# Designing a nanobody against an HPr family protein

How do you cover a greasy patch with positive charges beside it? This site on an HPr family phosphocarrier protein from Bacillaceae mixes hydrophobic helix surfaces with lysine and arginine side chains. A binder has to shield the first from water while finding partners for the second.

The target: MYEIISSDLKINKKLPITQIMALYQTVRNYDGNVYFLSNHKVIDAAKLSKLVSLMLTLNEKSSIKVVIEGQKVQNMINKVTNCCGTAAEKNQNNYKFYVNPTDTVQIL

The starting nanobody: EVQLVESGGGQVETGGSLRLSCQASGSSDDIEDYAWFRQRPGKEREFVATIDVDDGETTYGSSVKGRFTISRDNAKSTVYLQMNSLKPEDTAVYYCYAQTRSSYSWGQGTQVTVSS

Computed backbone of the complex, before any changes:
Amino acid sequence: MYEIISSDLKINKKLPITQIMALYQTVRNYDGNVYFLSNHKVIDAAKLSKLVSLMLTLNEKSSIKVVIEGQKVQNMINKVTNCCGTAAEKNQNNYKFYVNPTDTVQIL
Amino acid sequence: EVQLVESGGGQVETGGSLRLSCQASGSSDDIEDYAWFRQRPGKEREFVATIDVDDGETTYGSSVKGRFTISRDNAKSTVYLQMNSLKPEDTAVYYCYAQTRSSYSWGQGTQVTVSS
């Protein structure tokens, strides 16, 4: 089943570069797409320059939204949150959609 | 698979300049991003700069922004790091990094030493 999930993350402290690279590799190994939404920007987490730029500019208590599309999106959102370690708080309000593979869905 | 070989390291006085090169070979046409990292004595490896192969977008670490420039030559499968206004704090082993769709490679590293 092709799914879309979104979740809000609150960043409590900056991620060290080792954690940013672990997140990046987790995204690159996922057969789907991962986006971060921050300050009216949509960041493709599979682009190293964009992910690093976002993560290095986040301040303490920054809030970002993650959007994941593909299969097993609940498992993937958990992986993304775990890569953030103690730097982020999980949001209890996740929004999940189900789509057929033949439907057209615009996600920015 | 991609192999990366750095060159251009060495010793330079404070305020001097160096240009690092990283030659990619093997499946180098599959590279989507290049980056430079460094490891200073007694420190964890840190981000220096990255360049996106498709759109040329660059990002720099705060300690090097304005002094270092990453660039690329598509025809030669080579990425460069121009380092200007060098400081003793820039003394480190510099590593080239390349990312393909689902694989990555590190170079062996090249030593840069900035003397006072």

All structures and effects on binding here come from computation, not experiment. Numbering runs sequentially along each chain, without an antibody scheme. Mutations are always in the nanobody, and each step is built on and compared with the current lead, initially the starting design.

1. A35→F/T50→N/D52→Y alters CDR1 and CDR2. T50 rests against the target's S49, while A35 grazes its L48 and D52 its K47 and S49. Is this variant worth pursuing? Prediction: no, it binds far worse. No reliable binding pose emerges, perhaps because two new aromatic rings crowd the interface.

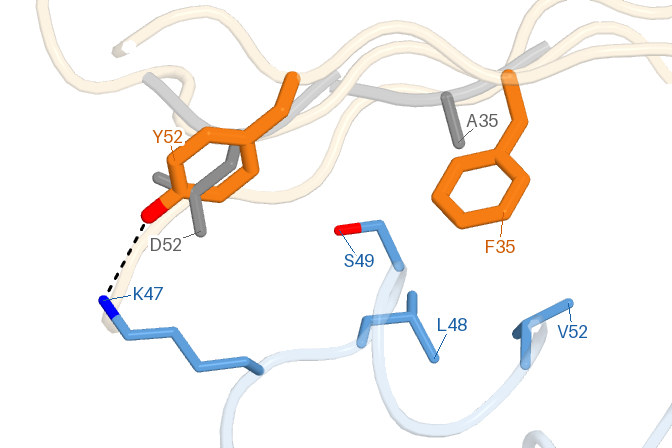
A35→F and D52→Y near target K47, L48, S49 and V52, with old side chains gray, new ones orange and target residues blue. Throughout, dashed lines are the polar contacts of just the one model drawn; only those that persist from model to model count as bonds in the text.

2. D52→N/Y97→N/S102→T includes CDR3's Y97, which lies against the target's M21 and L48 and hydrogen-bonds to Q25. The other two make only glancing contact. Does this compromise recognition? Prediction: yes, severely. The complex cannot be modelled with confidence. Small, polar asparagine is probably a poor substitute for a ring covering hydrophobic residues.

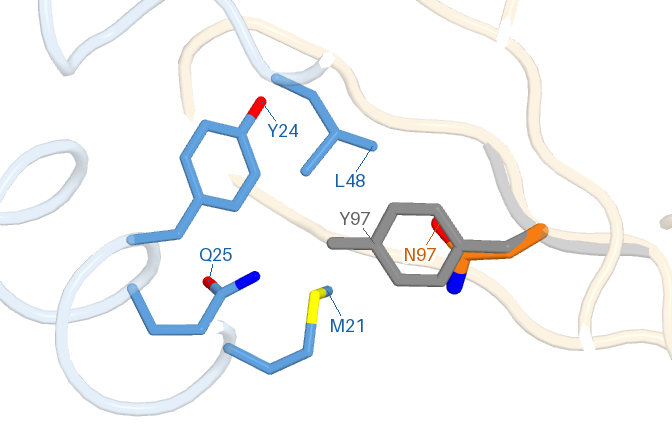
Y97→N, laid onto the earlier pose, near target M21, Y24, Q25 and L48.

3. T59→H/Q99→L/T100→Q replaces three hydrogen-bonding residues. T59 bonds to the backbone of the target's S49, Q99 to its Q25, and T100, through its own backbone, to R28. Is binding improved? Prediction: no, a large regression. The pose becomes uncertain. Leucine cannot reproduce glutamine's side-chain bond, which may contribute.

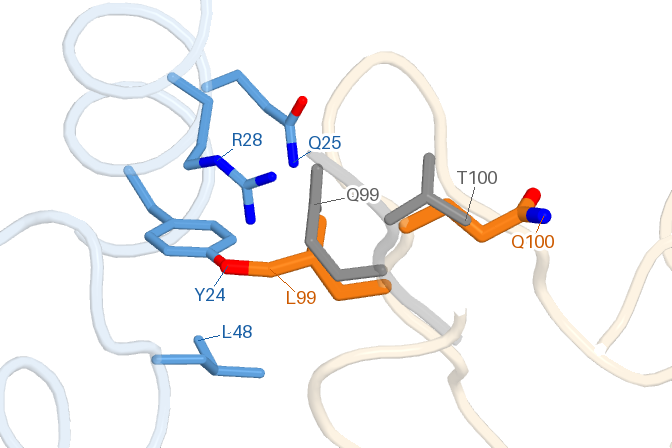
Q99→L and T100→Q near target Y24, Q25, R28 and L48.

4. T59→Y changes only the CDR2 threonine that bonds to the target's S49 and leans on S53. What is the consequence? Prediction: enhanced binding. Tyrosine gives up the bond but lies against the target's S49, V52 and S53, and the nanobody's D33 gains a salt bridge to R28. Broader coverage of the helix plausibly helps. This becomes the current lead.

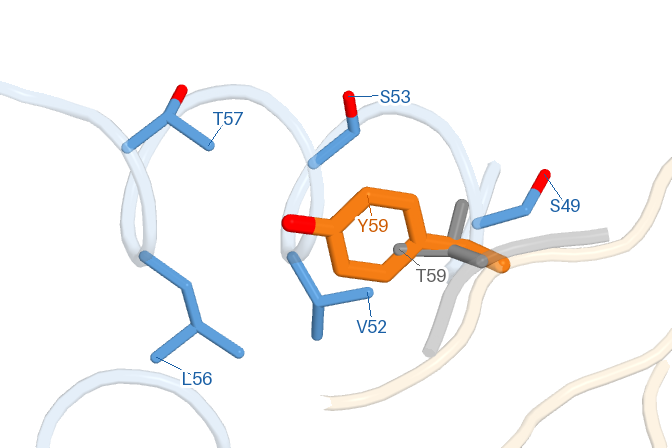
T59→Y near target S49, V52, S53, L56 and T57.

5. D29→S/E32→T/S103→W removes two CDR1 acids and enlarges a CDR3 residue. Only E32 has a steady contact, a salt bridge to the target's R28. Is the binder less effective? Prediction: yes, much less. No dependable complex appears. This pose may need the salt bridge, though the three mutations cannot be separated.

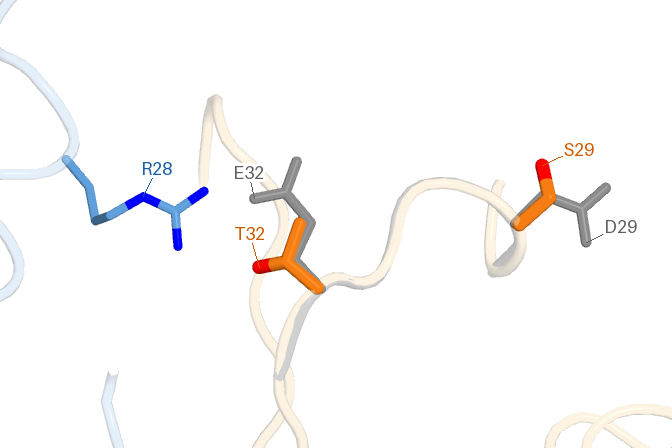
E32→T and D29→S, laid onto the earlier pose, with target R28.

6. E57→Q/Y59→L/Y104→W alters E57, salt-bridged to the target's K50, the recently added Y59, and Y104, which touches the target's Q25. Does this favour binding? Prediction: it strongly disfavours it. The nanobody finds no convincing placement. Neutralising a lysine's partner is one possible cause.

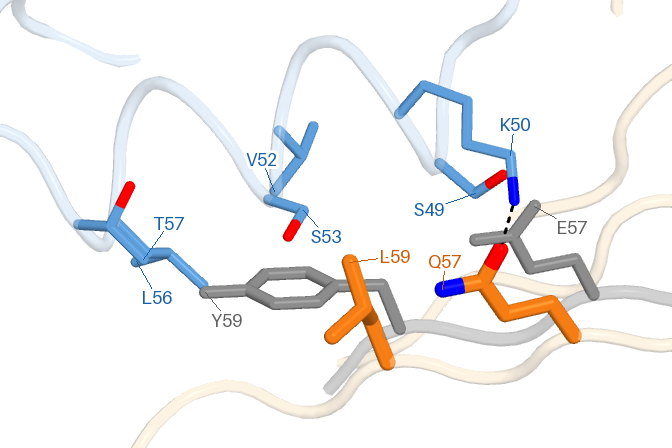
Y59→L and E57→Q near target S49, K50, V52, S53, L56 and T57.

7. Y59→T/Y97→F/S103→W takes the ring off the target's S49, V52 and S53, removes the hydroxyl that bonds to its Q25, and enlarges the uninvolved S103. Is this worth pursuing? Prediction: yes, it binds better, and the pose shifts. F97 sits against the target's Y24 and L48, W103's backbone bonds to R28, and T59 makes only light contact. The nanobody's E32 and D33 lose their salt bridges to R28. D33 also leaves the target's Y24, instead pairing with K47 and bonding to the backbone of L48 and S49. The gain may come from this rearrangement as a whole, and all three mutations enter the current lead.

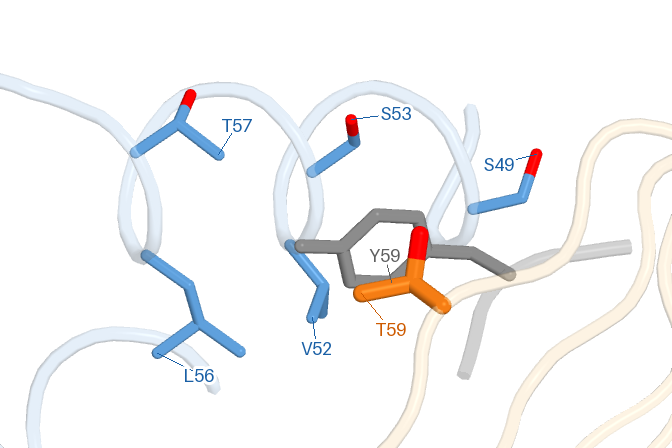
Y59→T near target S49, V52, S53, L56 and T57.

8. E32→Q/D52→N/T100→E removes two charges and adds one. D52 now forms salt bridges with the target's K47 and K50, while the backbones of E32 and T100 bond to its K47 and R28, respectively. Is recognition compromised? Prediction: yes, badly. No trustworthy pose remains. Asparagine has aspartate's shape without its charge, so losing both salt bridges is a likely factor.

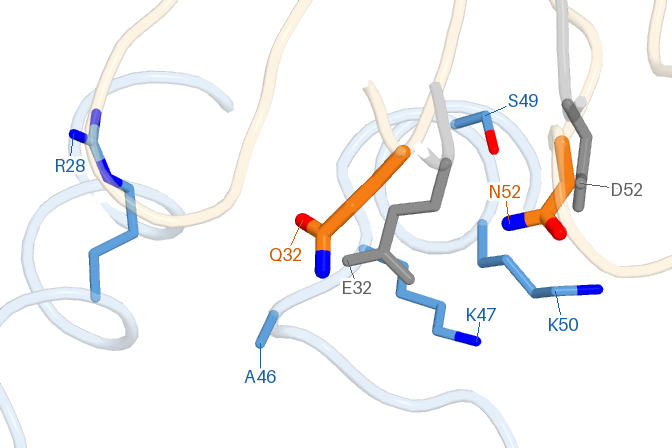
D52→N and E32→Q near target R28, A46, K47, S49 and K50.

9. D55→R/E57→R/R101→Y reverses two CDR2 charges that pair with the target's K50. It also replaces R101, whose backbone bonds to the target's R28. Is this an improvement? Prediction: no, a major regression. The docking is unreliable, as might be expected if two arginines repel the lysine.

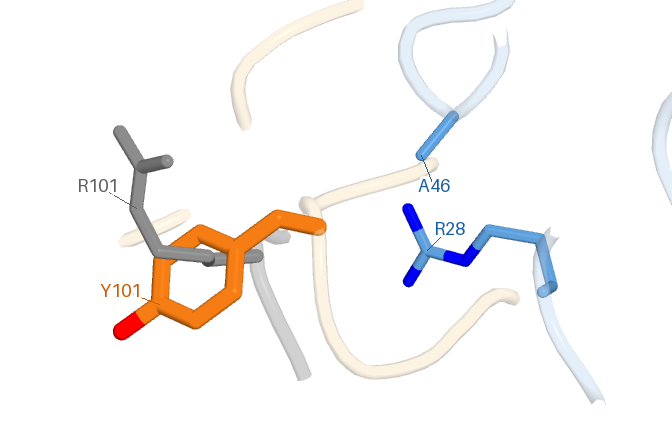
R101→Y, laid onto the earlier pose, near target R28 and A46.

10. D33→N/D52→S/F97→L changes both aspartates paired with the target's K47, plus the ring against its Y24 and L48. What happens to binding? Prediction: it is greatly reduced. No credible complex forms. Asparagine and serine can hydrogen-bond but offer no negative charge, and leucine probably covers less surface.

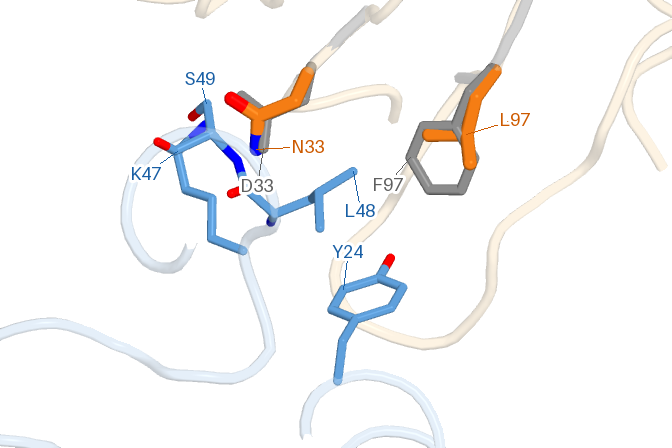
D33→N and F97→L, laid onto the earlier pose, near target Y24, K47, L48 and S49.

11. A35→I/R101→Y/S102→G involves modest contacts. A35 brushes the target's L48, S102 brushes its R28, and R101 bonds to R28 through the backbone. Is the binder less effective? Prediction: yes, by a wide margin. The pose is unresolved, and the contacts do not explain why. As in step 1, position 35 may lack room for a larger residue.

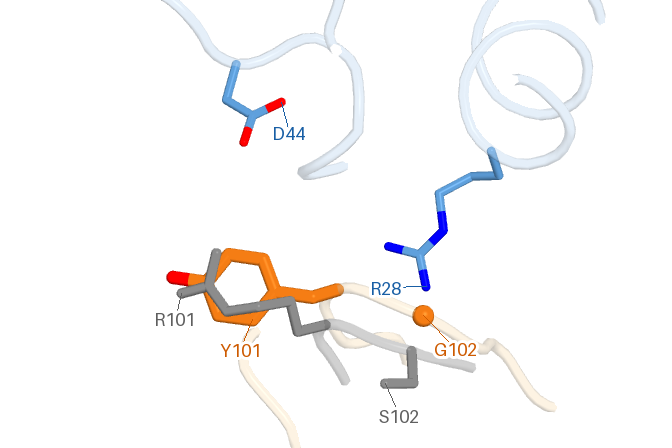
R101→Y and S102→G, laid onto the earlier pose, near target R28 and D44.

12. D29→S removes a CDR1 acid with no lasting target contact. Does it favour or disfavour binding? Prediction: neither, as binding is about the same. Serine also stays clear of the target, suggesting that this mutation was not the trouble in step 5. The current lead keeps D29.

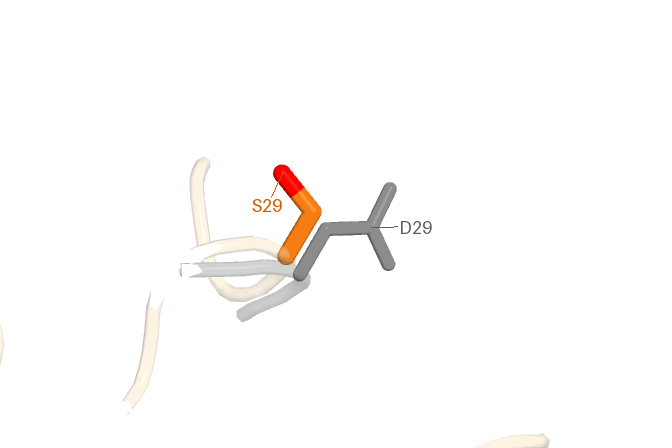
D29→S, with no target residue close enough to draw.

13. D30→E/E32→T/S102→V works around the margins. D30 has no steady partner, E32's backbone bonds to the target's K47, and S102 skims its R28. Is this worth pursuing? Prediction: yes, it binds better and becomes the current lead. E30 stays clear, T32 only grazes the target's K47, V102 still skims R28, and D33 loses its bond to the target's L48. These contacts do not account for the gain. E32→T and S103→W, both part of step 5, now coexist, perhaps because the shifted pose no longer uses E32's salt bridge.

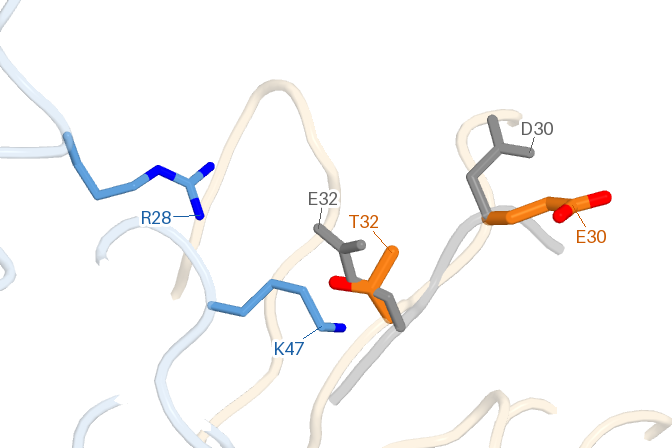
E32→T and D30→E near target R28 and K47.

14. D33→A/D52→L/F97→A puts nonpolar residues in place of the acids serving the target's K47 and K50, and removes the ring against its Y24 and L48. Does recognition suffer? Prediction: yes, heavily. No well-defined pose survives, probably because the lysines lose partners while the hydrophobic patch loses cover.

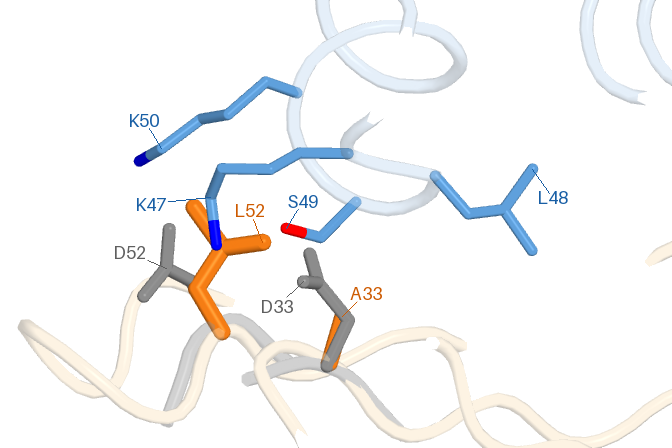
D33→A and D52→L, laid onto the earlier pose, near target K47, L48, S49 and K50.

15. D55→Y/T59→S/R101→K changes D55, salt-bridged to the target's K50, T59, lightly touching the same helix, and R101, backbone-bonded to its R28. Is binding improved? Prediction: no, it regresses sharply. K101 keeps the backbone bond and S59 brushes the target's S53, but Y55 finds no steady partner. The nanobody's D52 also loses K50, and E57 loses its bond to S53. The acidic cluster seems to work as a unit.

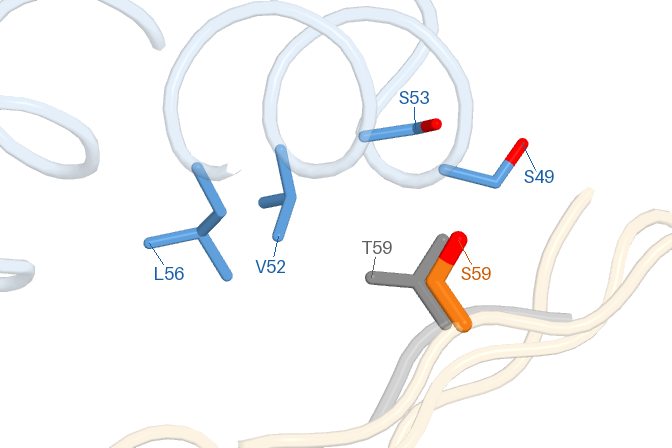
T59→S near target S49, V52, S53 and L56.

16. F97→M/R101→E/Y104→F reworks CDR3. F97 contacts the target's Y24 and L48, Y104 its Y24 and R28, and R101's backbone also holds R28. How does binding respond? Prediction: it drops steeply. The arrangement is too uncertain to read. Flexible methionine may replace a flat ring poorly, though the charge reversal or lost hydroxyl could also matter.

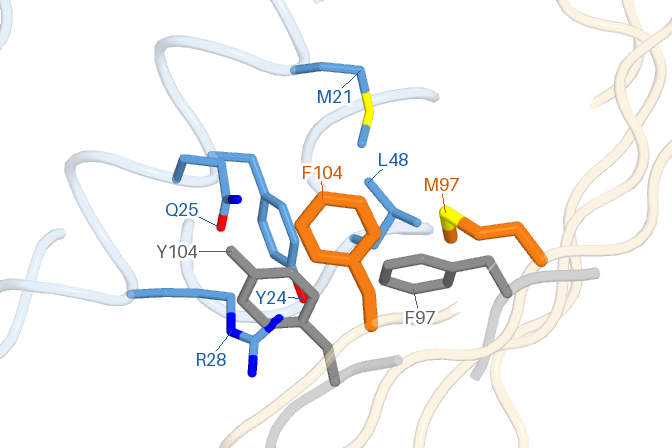
Y104→F and F97→M near target M21, Y24, Q25, R28 and L48.

17. D33→L/F97→L/W103→A replaces the acid holding the target's K47 and S49, the ring on its Y24 and L48, and a tryptophan backbone-bonded to its R28. Is the binder less effective? Prediction: yes, far less. No reliable pose is found. Leucine cannot supply D33's salt bridge or side-chain hydrogen bonds, and two rings disappear as well.

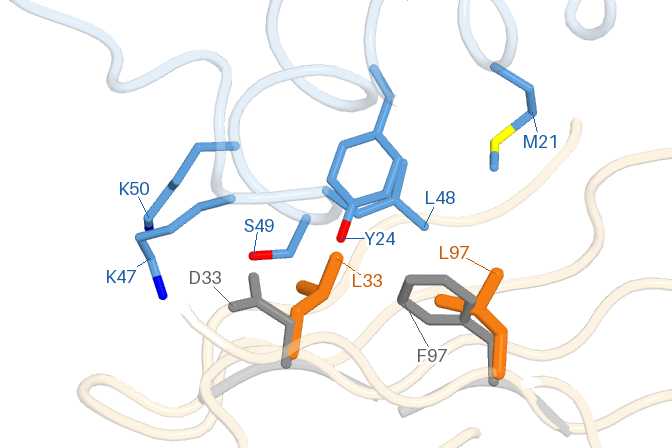
D33→L and F97→L, laid onto the earlier pose, near target M21, Y24, K47, L48, S49 and K50.

The best design comes from step 13 and carries D30→E/E32→T/Y97→F/S102→V/S103→W, with position 59 back to threonine. Its interface is modelled with confidence, and it is predicted to bind far better than the starting nanobody.

Its sequence: EVQLVESGGGQVETGGSLRLSCQASGSSDEITDYAWFRQRPGKEREFVATIDVDDGETTYGSSVKGRFTISRDNAKSTVYLQMNSLKPEDTAVYYCFAQTRVWYSWGQGTQVTVSS

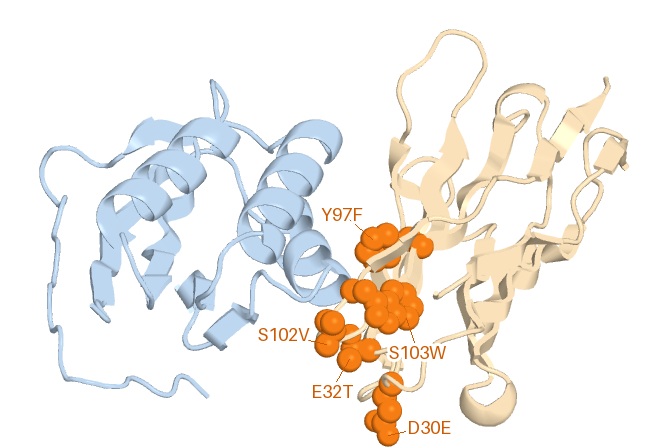
The final complex, with the target pale blue, the nanobody pale orange and side chains that differ from the start as orange spheres.

So what does this target want? The predictions favour acids around its two lysines: the nanobody's D33 and D52 for K47, and D52, D55 and E57 for K50. They also favour aromatic cover for its helices. F97 meets the target's Y24 and L48, and Y104 its Y24 and R28. The framework's F37, F47 and W106, never varied here, cover the target's I17, M21, L48, V52 and L56.

Hydrogen bonds complete the modelled interface. The nanobody's Q99 bonds to the target's Y24 and the backbone of A46 and L48, while the backbones of T100, R101 and W103 hold R28. Even so, every variant that replaces R101 fares poorly, so its side chain is worth keeping.

The predictions argue against neutralising or reversing the lysine-facing acids, losing the ring at 97, or enlarging A35, although each of these changes comes bundled with others. Position 29 tolerates serine, and the best choices at 32 and 59 appear to depend on the pose.